The surface this antibody Fv covers is built from the end of one helix, the short strand that follows it, part of a second helix and a nearby loop. It belongs to a DUF1059 domain-containing protein from Rubrobacteraceae. All structures and outcomes here are computed predictions, and no affinity has been measured.

Target sequence: MAEPINVKCPSCDQILAAADEGGLVSALQAHLYEGHALETLPERIRENVAAQLRDFDGYNARPISGA

Starting design: VH: QVQLVQSGAEVKKPGASVKVSCKASGYTFTSYHISWVRQAPGQGIEWMGWIPPRTGAANYAQKVQGRVTMTTDRSTSTAYMDLRSLRSDDTAVYYCARMDGEPYPPDDNYKEKYVWGQGTTVTVSS VL: DVVMTQSPLSLPVTLGQPASISCRSSQSLVNIFGDTLLNWFQQRPGQSPRRLIYKVSNRDSGVPDRFSGSGSGTDFTLKISRVEAEDVGFYYCMQRLGSPLTFGGGTKVEIK

Structure prediction before any mutation:
Amino acid sequence: MAEPINVKCPSCDQILAAADEGGLVSALQAHLYEGHALETLPERIRENVAAQLRDFDGYNARPISGA
Amino acid sequence: QVQLVQSGAEVKKPGASVKVSCKASGYTFTSYHISWVRQAPGQGIEWMGWIPPRTGAANYAQKVQGRVTMTTDRSTSTAYMDLRSLRSDDTAVYYCARMDGEPYPPDDNYKEKYVWGQGTTVTVSS
Amino acid sequence: DVVMTQSPLSLPVTLGQPASISCRSSQSLVNIFGDTLLNWFQQRPGQSPRRLIYKVSNRDSGVPDRFSGSGSGTDFTLKISRVEAEDVGFYYCMQRLGSPLTFGGGTKVEIK
Repeated sequence: MAEPINVKCPSCDQILAAADEGGLVSALQAHLYEGHALETLPERIRENVAAQLRDFDGYNARPISGA
Repeated sequence: QVQLVQSGAEVKKPGASVKVSCKASGYTFTSYHISWVRQAPGQGIEWMGWIPPRTGAANYAQKVQGRVTMTTDRSTSTAYMDLRSLRSDDTAVYYCARMDGEPYPPDDNYKEKYVWGQGTTVTVSS
Repeated sequence: DVVMTQSPLSLPVTLGQPASISCRSSQSLVNIFGDTLLNWFQQRPGQSPRRLIYKVSNRDSGVPDRFSGSGSGTDFTLKISRVEAEDVGFYYCMQRLGSPLTFGGGTKVEIK
């Protein structure tokens, strides 16, 4: 079973989970539309997701994680 | 041009239900969320919830969760707010409002005007 | 929920004089793209509200330039540079960040 990956909505701190990056983009897009009444291009959402995943992979951010 | 026209005033007894309609015109109905707010006599504005007509996935304020249902009819460009189990403190003017935002892909969704209906007075008295 | 706190609750003003209304949010109103989502609404007696200002400082079309908005972080201000008789009514700030939308308690502007 594949382990889900996460991003956080930067506006309300809700955690969004999916199996892959494309799923995270779709989840964040739907959340922004329904919970924030914000519709934007998927590529702007992808940029945010990618940035969050790069920051999560940052070695300093996880004191006990197996990274 | 953009216009929201609400149904007329209602007088209800406690325990009854009320359904307020909001007929939209002058814009693409499915491109904007519709909010519902209310204003009790002499009080401020209280948000009750919103519904995106495209999906029908309404969000409700916690205070009215469980007693309110928001729906839309895309064929008539009409939004509805159904409030059940009415209490005297539900007496208020109820407004629908079209949220700001433009259809994808504008870069500044917030610039578009927030447009209000004329209000519907609901009086709940024993 | 984001709490919006307005002051003053009542603001009597002499015609032609300035008015200033304060609004504070319990948290940041900055969205995913860096916009600060604070709106101001006017409600004249017996009328529906109308928006005056969006994103802190942007006037809607048709709003007189005597209305201005400013602020940063969680502190925001609506100013009327020279109050006119038609400015009587209630003013509300609102956070537009997301559900649930929340309003300030309102400020009644009246001529003294």

Numbering is sequential along each chain. Binder residues carry VH or VL, and unlabelled residues belong to the target. Each design is made from the best so far, called the template, and compared with it.

At the start, VH His33, Pro52 and Arg54 gather around target Tyr33, while VH Trp50 lies over Gly35, His36 and Ala37. VH Asp107 pairs with Arg44, and VL Phe33 rests on Leu38, Thr40 and Arg44.

Binding is evaluated for VH Pro103Lys, which is predicted to help. The proline in CDR-H3 has no steady contact, and the lysine only grazes Leu38 and Glu39. Its neighbours change more: VH Glu102 and Tyr104 now form backbone-to-backbone hydrogen bonds with Glu39, and VH Glu102 packs against Leu38. VH Asp107 loses its salt bridge and VH Asn109 its bond to Glu39. Removing the rigid proline probably lets the loop pair with the target strand. This design becomes the template.

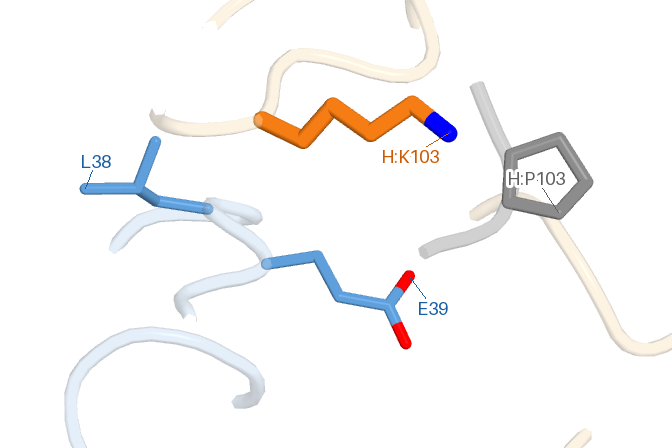
VH Pro103Lys near target Leu38 and Glu39, with the old binder laid onto the new pose, the old side chain gray, the new one orange and target residues blue. Throughout, dashed lines are the polar contacts of just the one model drawn; only those that persist from model to model count as bonds in the text.

Modeling suggests that, with VL Asn31Asp, the binder loses affinity. Either residue in this CDR-L1 position only brushes Ser11, yet VH Trp50 loses its bond to Glu34, VL Ser99 its bond to Gly35, and VL Phe33 its packing on Leu38. The asparagine may support the loop's shape, an indirect role that the aspartate fills less well.

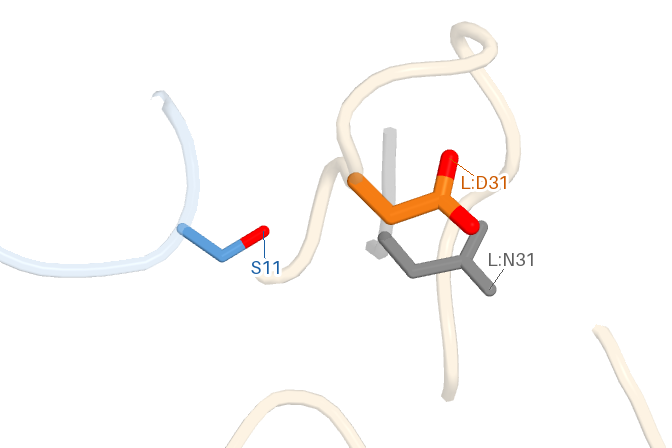
VL Asn31Asp beside target Ser11.

Set against the template, VH Ser31Ala, VH Tyr104Phe and VL Ser99His together are predicted to underperform it. VH position 31 has no steady contact either way. VH Phe104 keeps the backbone bonds to Glu39 and Leu41 and the packing on Arg44, and also reaches Gly66. VL His99 gives up the serine's backbone bond to Gly35, a possible cost, though no edit is isolated.

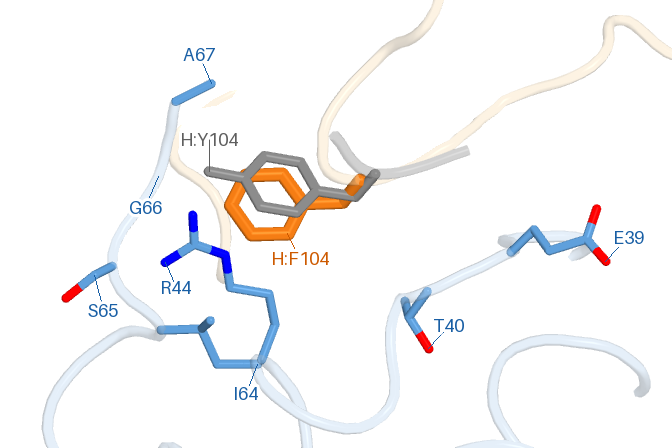
VH Tyr104Phe among target Glu39, Thr40, Arg44 and Gly66.

The VH Trp50Lys variant is modelled as a far worse binder than the template. The CDR-H2 tryptophan donates a hydrogen bond to the Glu34 backbone and covers Gly35, His36 and Ala37. With lysine, the model finds no reliable placement for the binder. A thin, charged chain presumably cannot replace a broad ring lying over the end of a helix.

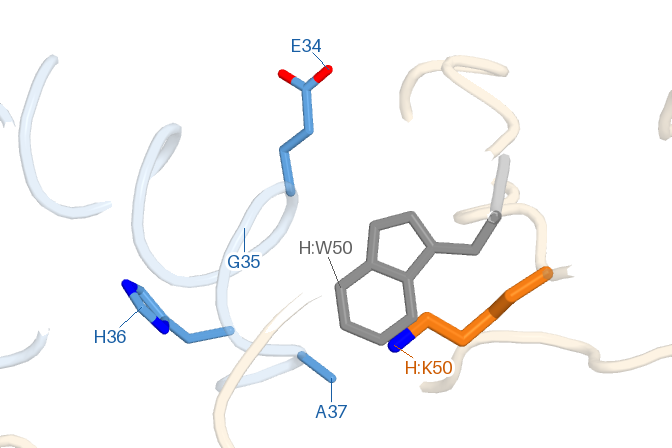
VH Trp50Lys by target Glu34, Gly35, His36 and Ala37.

For VH His33Phe, VH Gly101Pro and VL Leu97Thr, the predicted verdict is a gain. VH Phe33 loses the histidine's hydrogen bond but still packs against Tyr33 and Ala37, and VH Pro101 adds a contact with Tyr33 that glycine lacks. VL Thr97 gives up the leucine's hold on Ser11 and His36. Elsewhere, VH Asn59 and Glu102 gain bonds to the backbone of Glu34 and Ala37 respectively, while some packing on Ala37, Leu38 and Arg44 goes. A more nonpolar enclosure for Tyr33 may be the benefit, though credit is shared. All three edits enter the template.

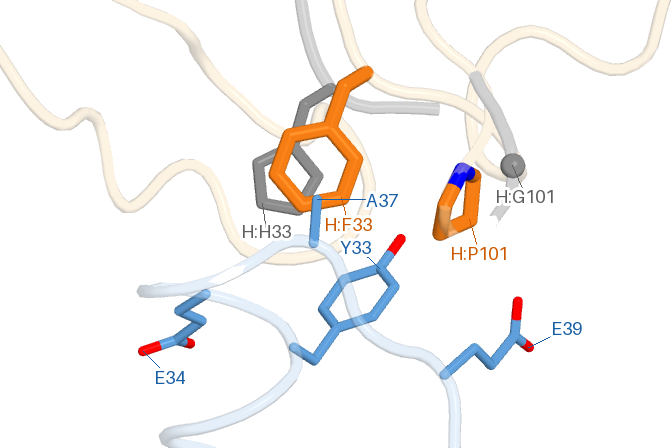
VH His33Phe and Gly101Pro around target Tyr33, Glu34, Ala37 and Glu39.

Evaluated together, VH Ser31Tyr, Thr55Glu and Glu102Asp are expected to hurt binding severely. VH Tyr31 finds no steady partner, and VH Asp102 keeps the backbone bonds to Ala37 and Glu39. VH Thr55 packs against Tyr33 and Glu34 and hydrogen-bonds to the latter, whereas its replacement hardly reaches Tyr33. VH Arg54 and Pro101 also come off that ring. An acid placed near Glu34 may unsettle the whole cluster.

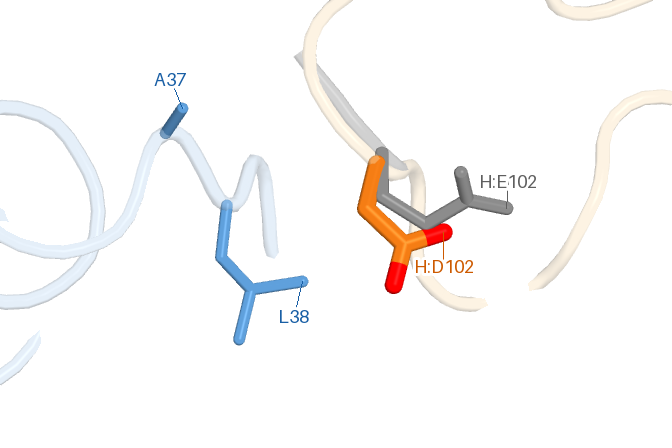
VH Glu102Asp beside target Ala37 and Leu38.

Modeling suggests that, with VH Pro52Val, VH Glu102His and VL Ser99Thr, the binder retains about the same affinity. VH Val52 takes over the packing on Tyr33, and VL position 99 remains marginal. VH His102 keeps both backbone bonds and touches Leu38. Main-chain bonds can survive a very different side chain, which may explain the tolerance. The template stays.

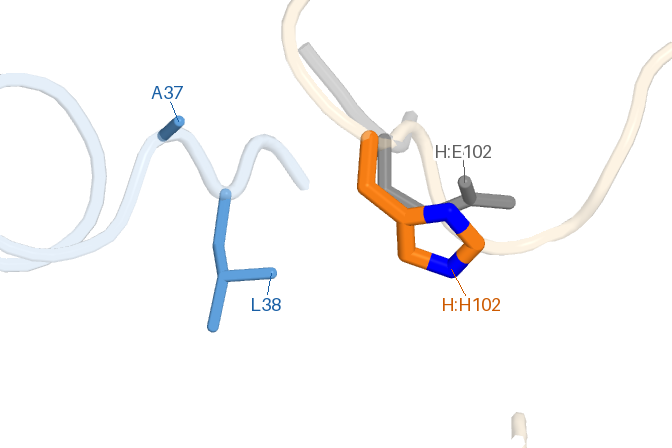
VH Glu102His beside target Ala37 and Leu38.

Compared with the template, VH Ala57Gly, VH Pro101Glu and VL Asn31Thr are predicted to fall short. Glycine gives up most of the alanine's contact with Glu34, and VL Thr31 loses a faint touch on Leu38. VH Glu101 exchanges packing on Tyr33 for a negative charge close to Glu39. Repulsion and lost packing are both plausible contributors.

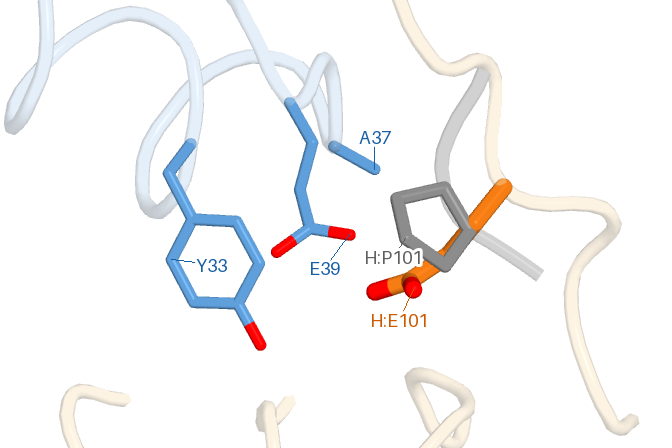
VH Pro101Glu near target Tyr33, Ala37 and Glu39.

The variant with VH Ser31Tyr, VL Leu37Glu and VL Arg96Tyr is modelled as about as good a binder as the template. The first two positions remain at the fringe, near Tyr33 and Leu38. VL Tyr96 loses the arginine's bonds to the backbone of His36 and Ala37, and VH Tyr104 swaps its Leu41 bond for one to Thr40. New CDR-H3 packing on Leu38 and Glu39 may compensate. The edits are not kept.

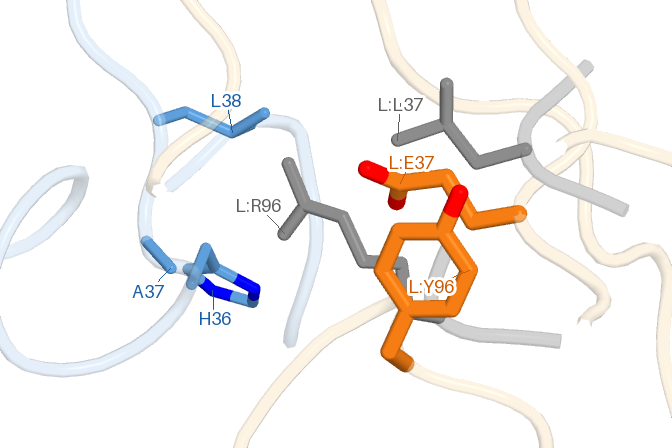
VL Arg96Tyr and Leu37Glu near target His36, Ala37 and Leu38.

For VH Phe33His, Glu102Asp and Lys103Pro, the predicted verdict is a heavy loss. No dependable complex emerges, so there are no new contacts to read. Two edits restore starting residues, removing the phenylalanine against Tyr33 and returning the proline that seems to hinder strand pairing. The aspartate has now appeared in two large predicted losses, but never alone.

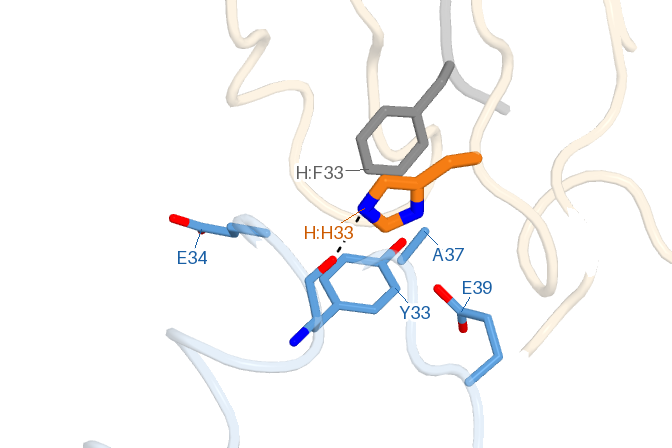
VH Phe33His near target Tyr33, Glu34, Ala37 and Glu39.

Binding is evaluated for VH Asn59Tyr, VH Glu102Thr and VL Asn31Asp, which are predicted to weaken it. VH Tyr59 loses the asparagine's bond to the Glu34 backbone. VH Thr102 keeps its strand bonds and adds packing on Leu38, but VH Tyr104 again trades Leu41 for Thr40. VL Asp31 only skims Leu38, yet it is unfavorable on its own in the earlier design and may contribute here.

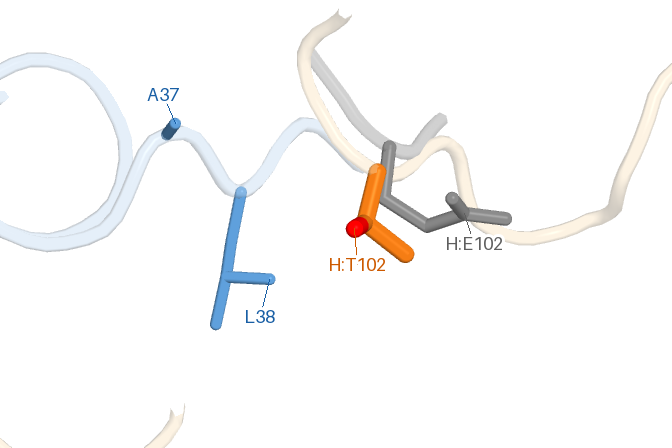
VH Glu102Thr beside target Ala37 and Leu38.

Modeling suggests that, with VH Pro105Ala, VL Leu37Val and VL Thr97Tyr, the binder loses affinity. None of the new residues holds a steady contact. The proline's packing on Leu41 goes, as do light touches on Leu38 and His36, and VH Tyr104 loses its Leu41 bond. The proline may help seat this end of the loop.

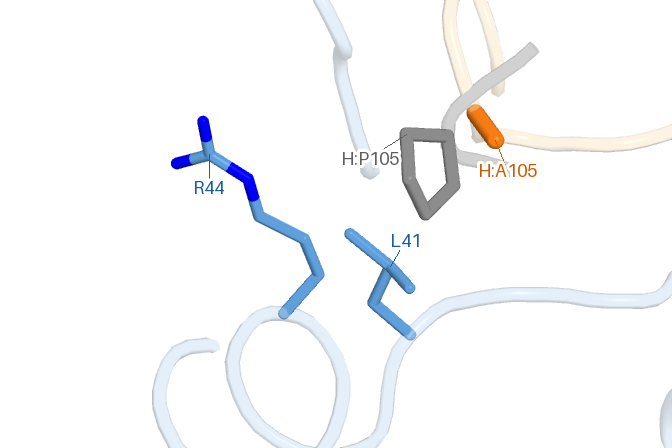
VH Pro105Ala near target Leu41 and Arg44.

Set against the template, VH Phe33Pro, Thr55Gly and Glu102Pro are predicted to underperform it badly. The model cannot place this binder with confidence. The edits strip away two side chains that contact Tyr33, and proline at VH 102 lacks the backbone hydrogen used in strand pairing. Any of these could matter.

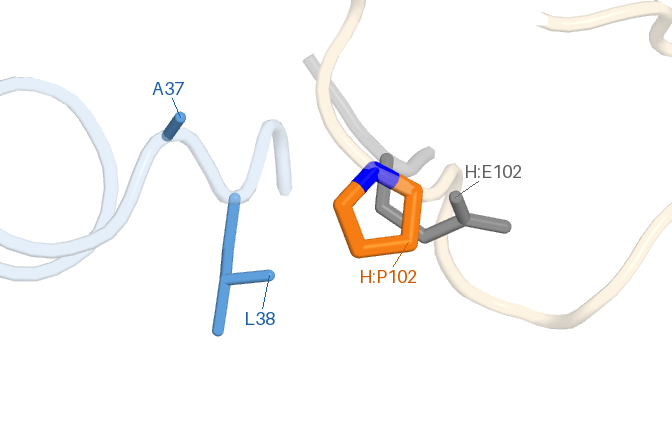
VH Glu102Pro near target Ala37 and Leu38, with the variant laid onto the earlier design's pose.

The variant with VH Tyr104His, VH Pro106Leu and VL Leu37Arg is modelled as a worse binder than the template. VH His104 lies against Arg44 and Gly66 without the tyrosine's backbone bonds to Glu39 and Leu41. VH Leu106 gains packing on Arg44, VL Arg37 finds no partner, and VH Pro105 leaves Leu41. The added packing apparently does not repay the lost strand bonds.

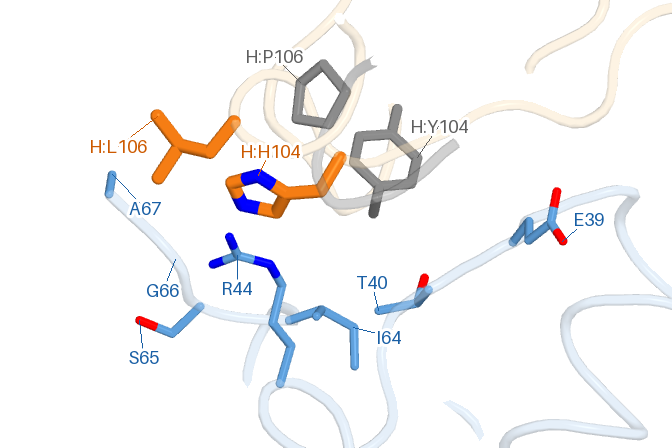
VH Tyr104His and Pro106Leu near target Glu39, Thr40, Arg44 and Gly66.

For VH Ala58Thr, VH Glu102Val and VL Ile32Leu, the predicted verdict is a gain. VH position 58 has no steady contact before or after. VH Val102 keeps both backbone bonds and packs against Leu38. VL Leu32 holds Pro10 and target Leu32 but gives up Ser11 and Ile64. Valine suits a strand and removes an acid near Glu39, which may help. Leu38 packing also appears in losing designs, however, so the contacts do not settle the cause. This design becomes the template.

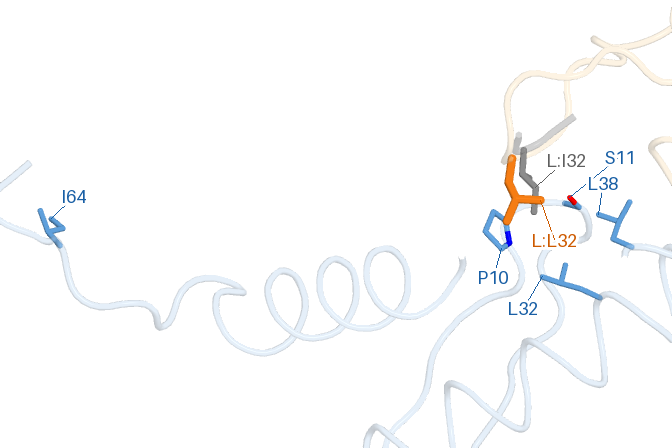
VL Ile32Leu among target Pro10, Ser11, Leu32, Leu38 and Ile64.

Evaluated alone, VL Leu32Val is predicted neither to help nor to hurt binding appreciably. The shorter side chain keeps Pro10 and loses target Leu32, suggesting that the latter contact adds little. The template keeps its leucine.

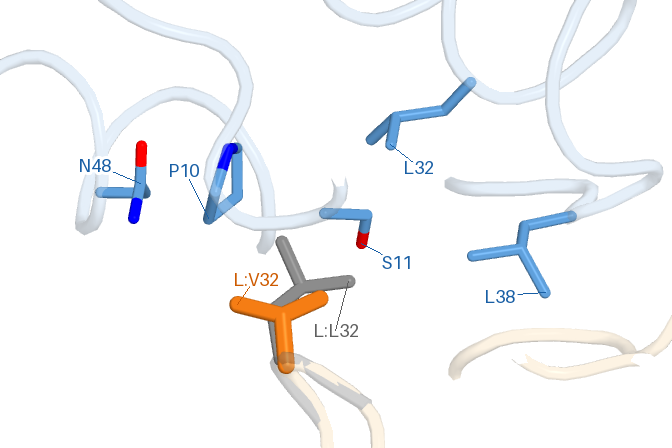
VL Leu32Val near target Pro10, Ser11 and Leu32.

Modeling suggests that, with VH Phe33Val, VH Asn59Gln and VL Thr97Asn, the binder loses affinity. Valine scarcely reaches Tyr33 and Ala37, and VH Thr55 also slips off Tyr33. The longer VH Gln59 misses the Glu34 backbone bond, while VL Asn97 preserves the backbone bond to His36. The contacts point toward the VH edits without separating them.

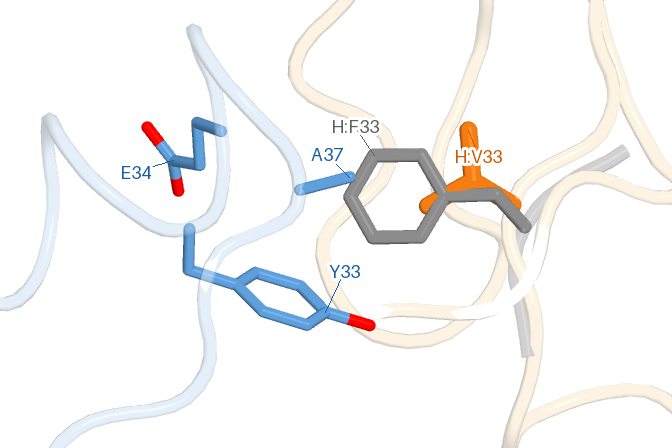
VH Phe33Val near target Tyr33, Glu34 and Ala37.

The best design overall carries VH His33Phe, Ala58Thr, Gly101Pro, Glu102Val and Pro103Lys, with VL Ile32Leu and Leu97Thr. It is predicted to bind far better than the start, and its modelled interface is moderately confident.

Final design: VH: QVQLVQSGAEVKKPGASVKVSCKASGYTFTSYFISWVRQAPGQGIEWMGWIPPRTGATNYAQKVQGRVTMTTDRSTSTAYMDLRSLRSDDTAVYYCARMDPVKYPPDDNYKEKYVWGQGTTVTVSS VL: DVVMTQSPLSLPVTLGQPASISCRSSQSLVNLFGDTLLNWFQQRPGQSPRRLIYKVSNRDSGVPDRFSGSGSGTDFTLKISRVEAEDVGFYYCMQRTGSPLTFGGGTKVEIK

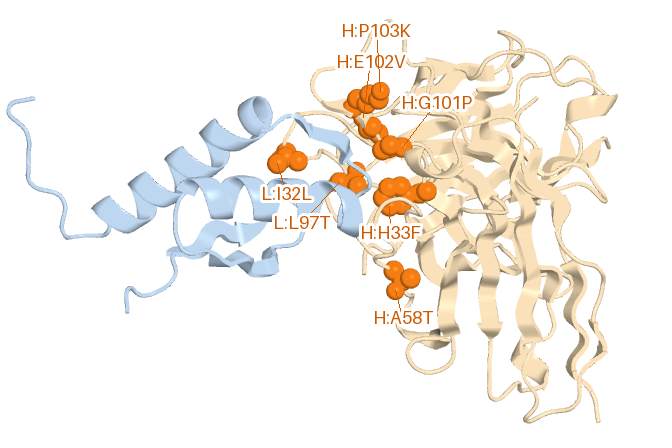
The whole final complex, with the target pale blue, the binder pale orange and side chains that differ from the start as orange spheres.

The predictions favor a binder that encloses target Tyr33 and pairs with the strand from Leu38 to Leu41. Around Tyr33 they prefer an aromatic ring at VH 33 and compact residues at VH 52, 55 and 101, with VH Arg54 also bridging to Glu39. The helix end favors the broad ring of VH Trp50, most clearly of all, and a short amide at VH 59 to bond with the Glu34 backbone.

Along the strand, the models favor available backbone groups at VH 102 and 104, with valine and tyrosine there in the best design, lysine in place of proline at VH 103, and proline at VH 105 against Leu41. VL Phe33 covers Leu38, Thr40 and Arg44, although it is never varied. Either leucine or valine serves at VL 32 against Pro10, and VL 31 does best as asparagine.

The predictions argue against new acids near Glu34 or Glu39, prolines within the pairing segment, and thinning the cover over Tyr33. Much of that evidence comes from combined edits, so it is firmer for regions than for individual residues.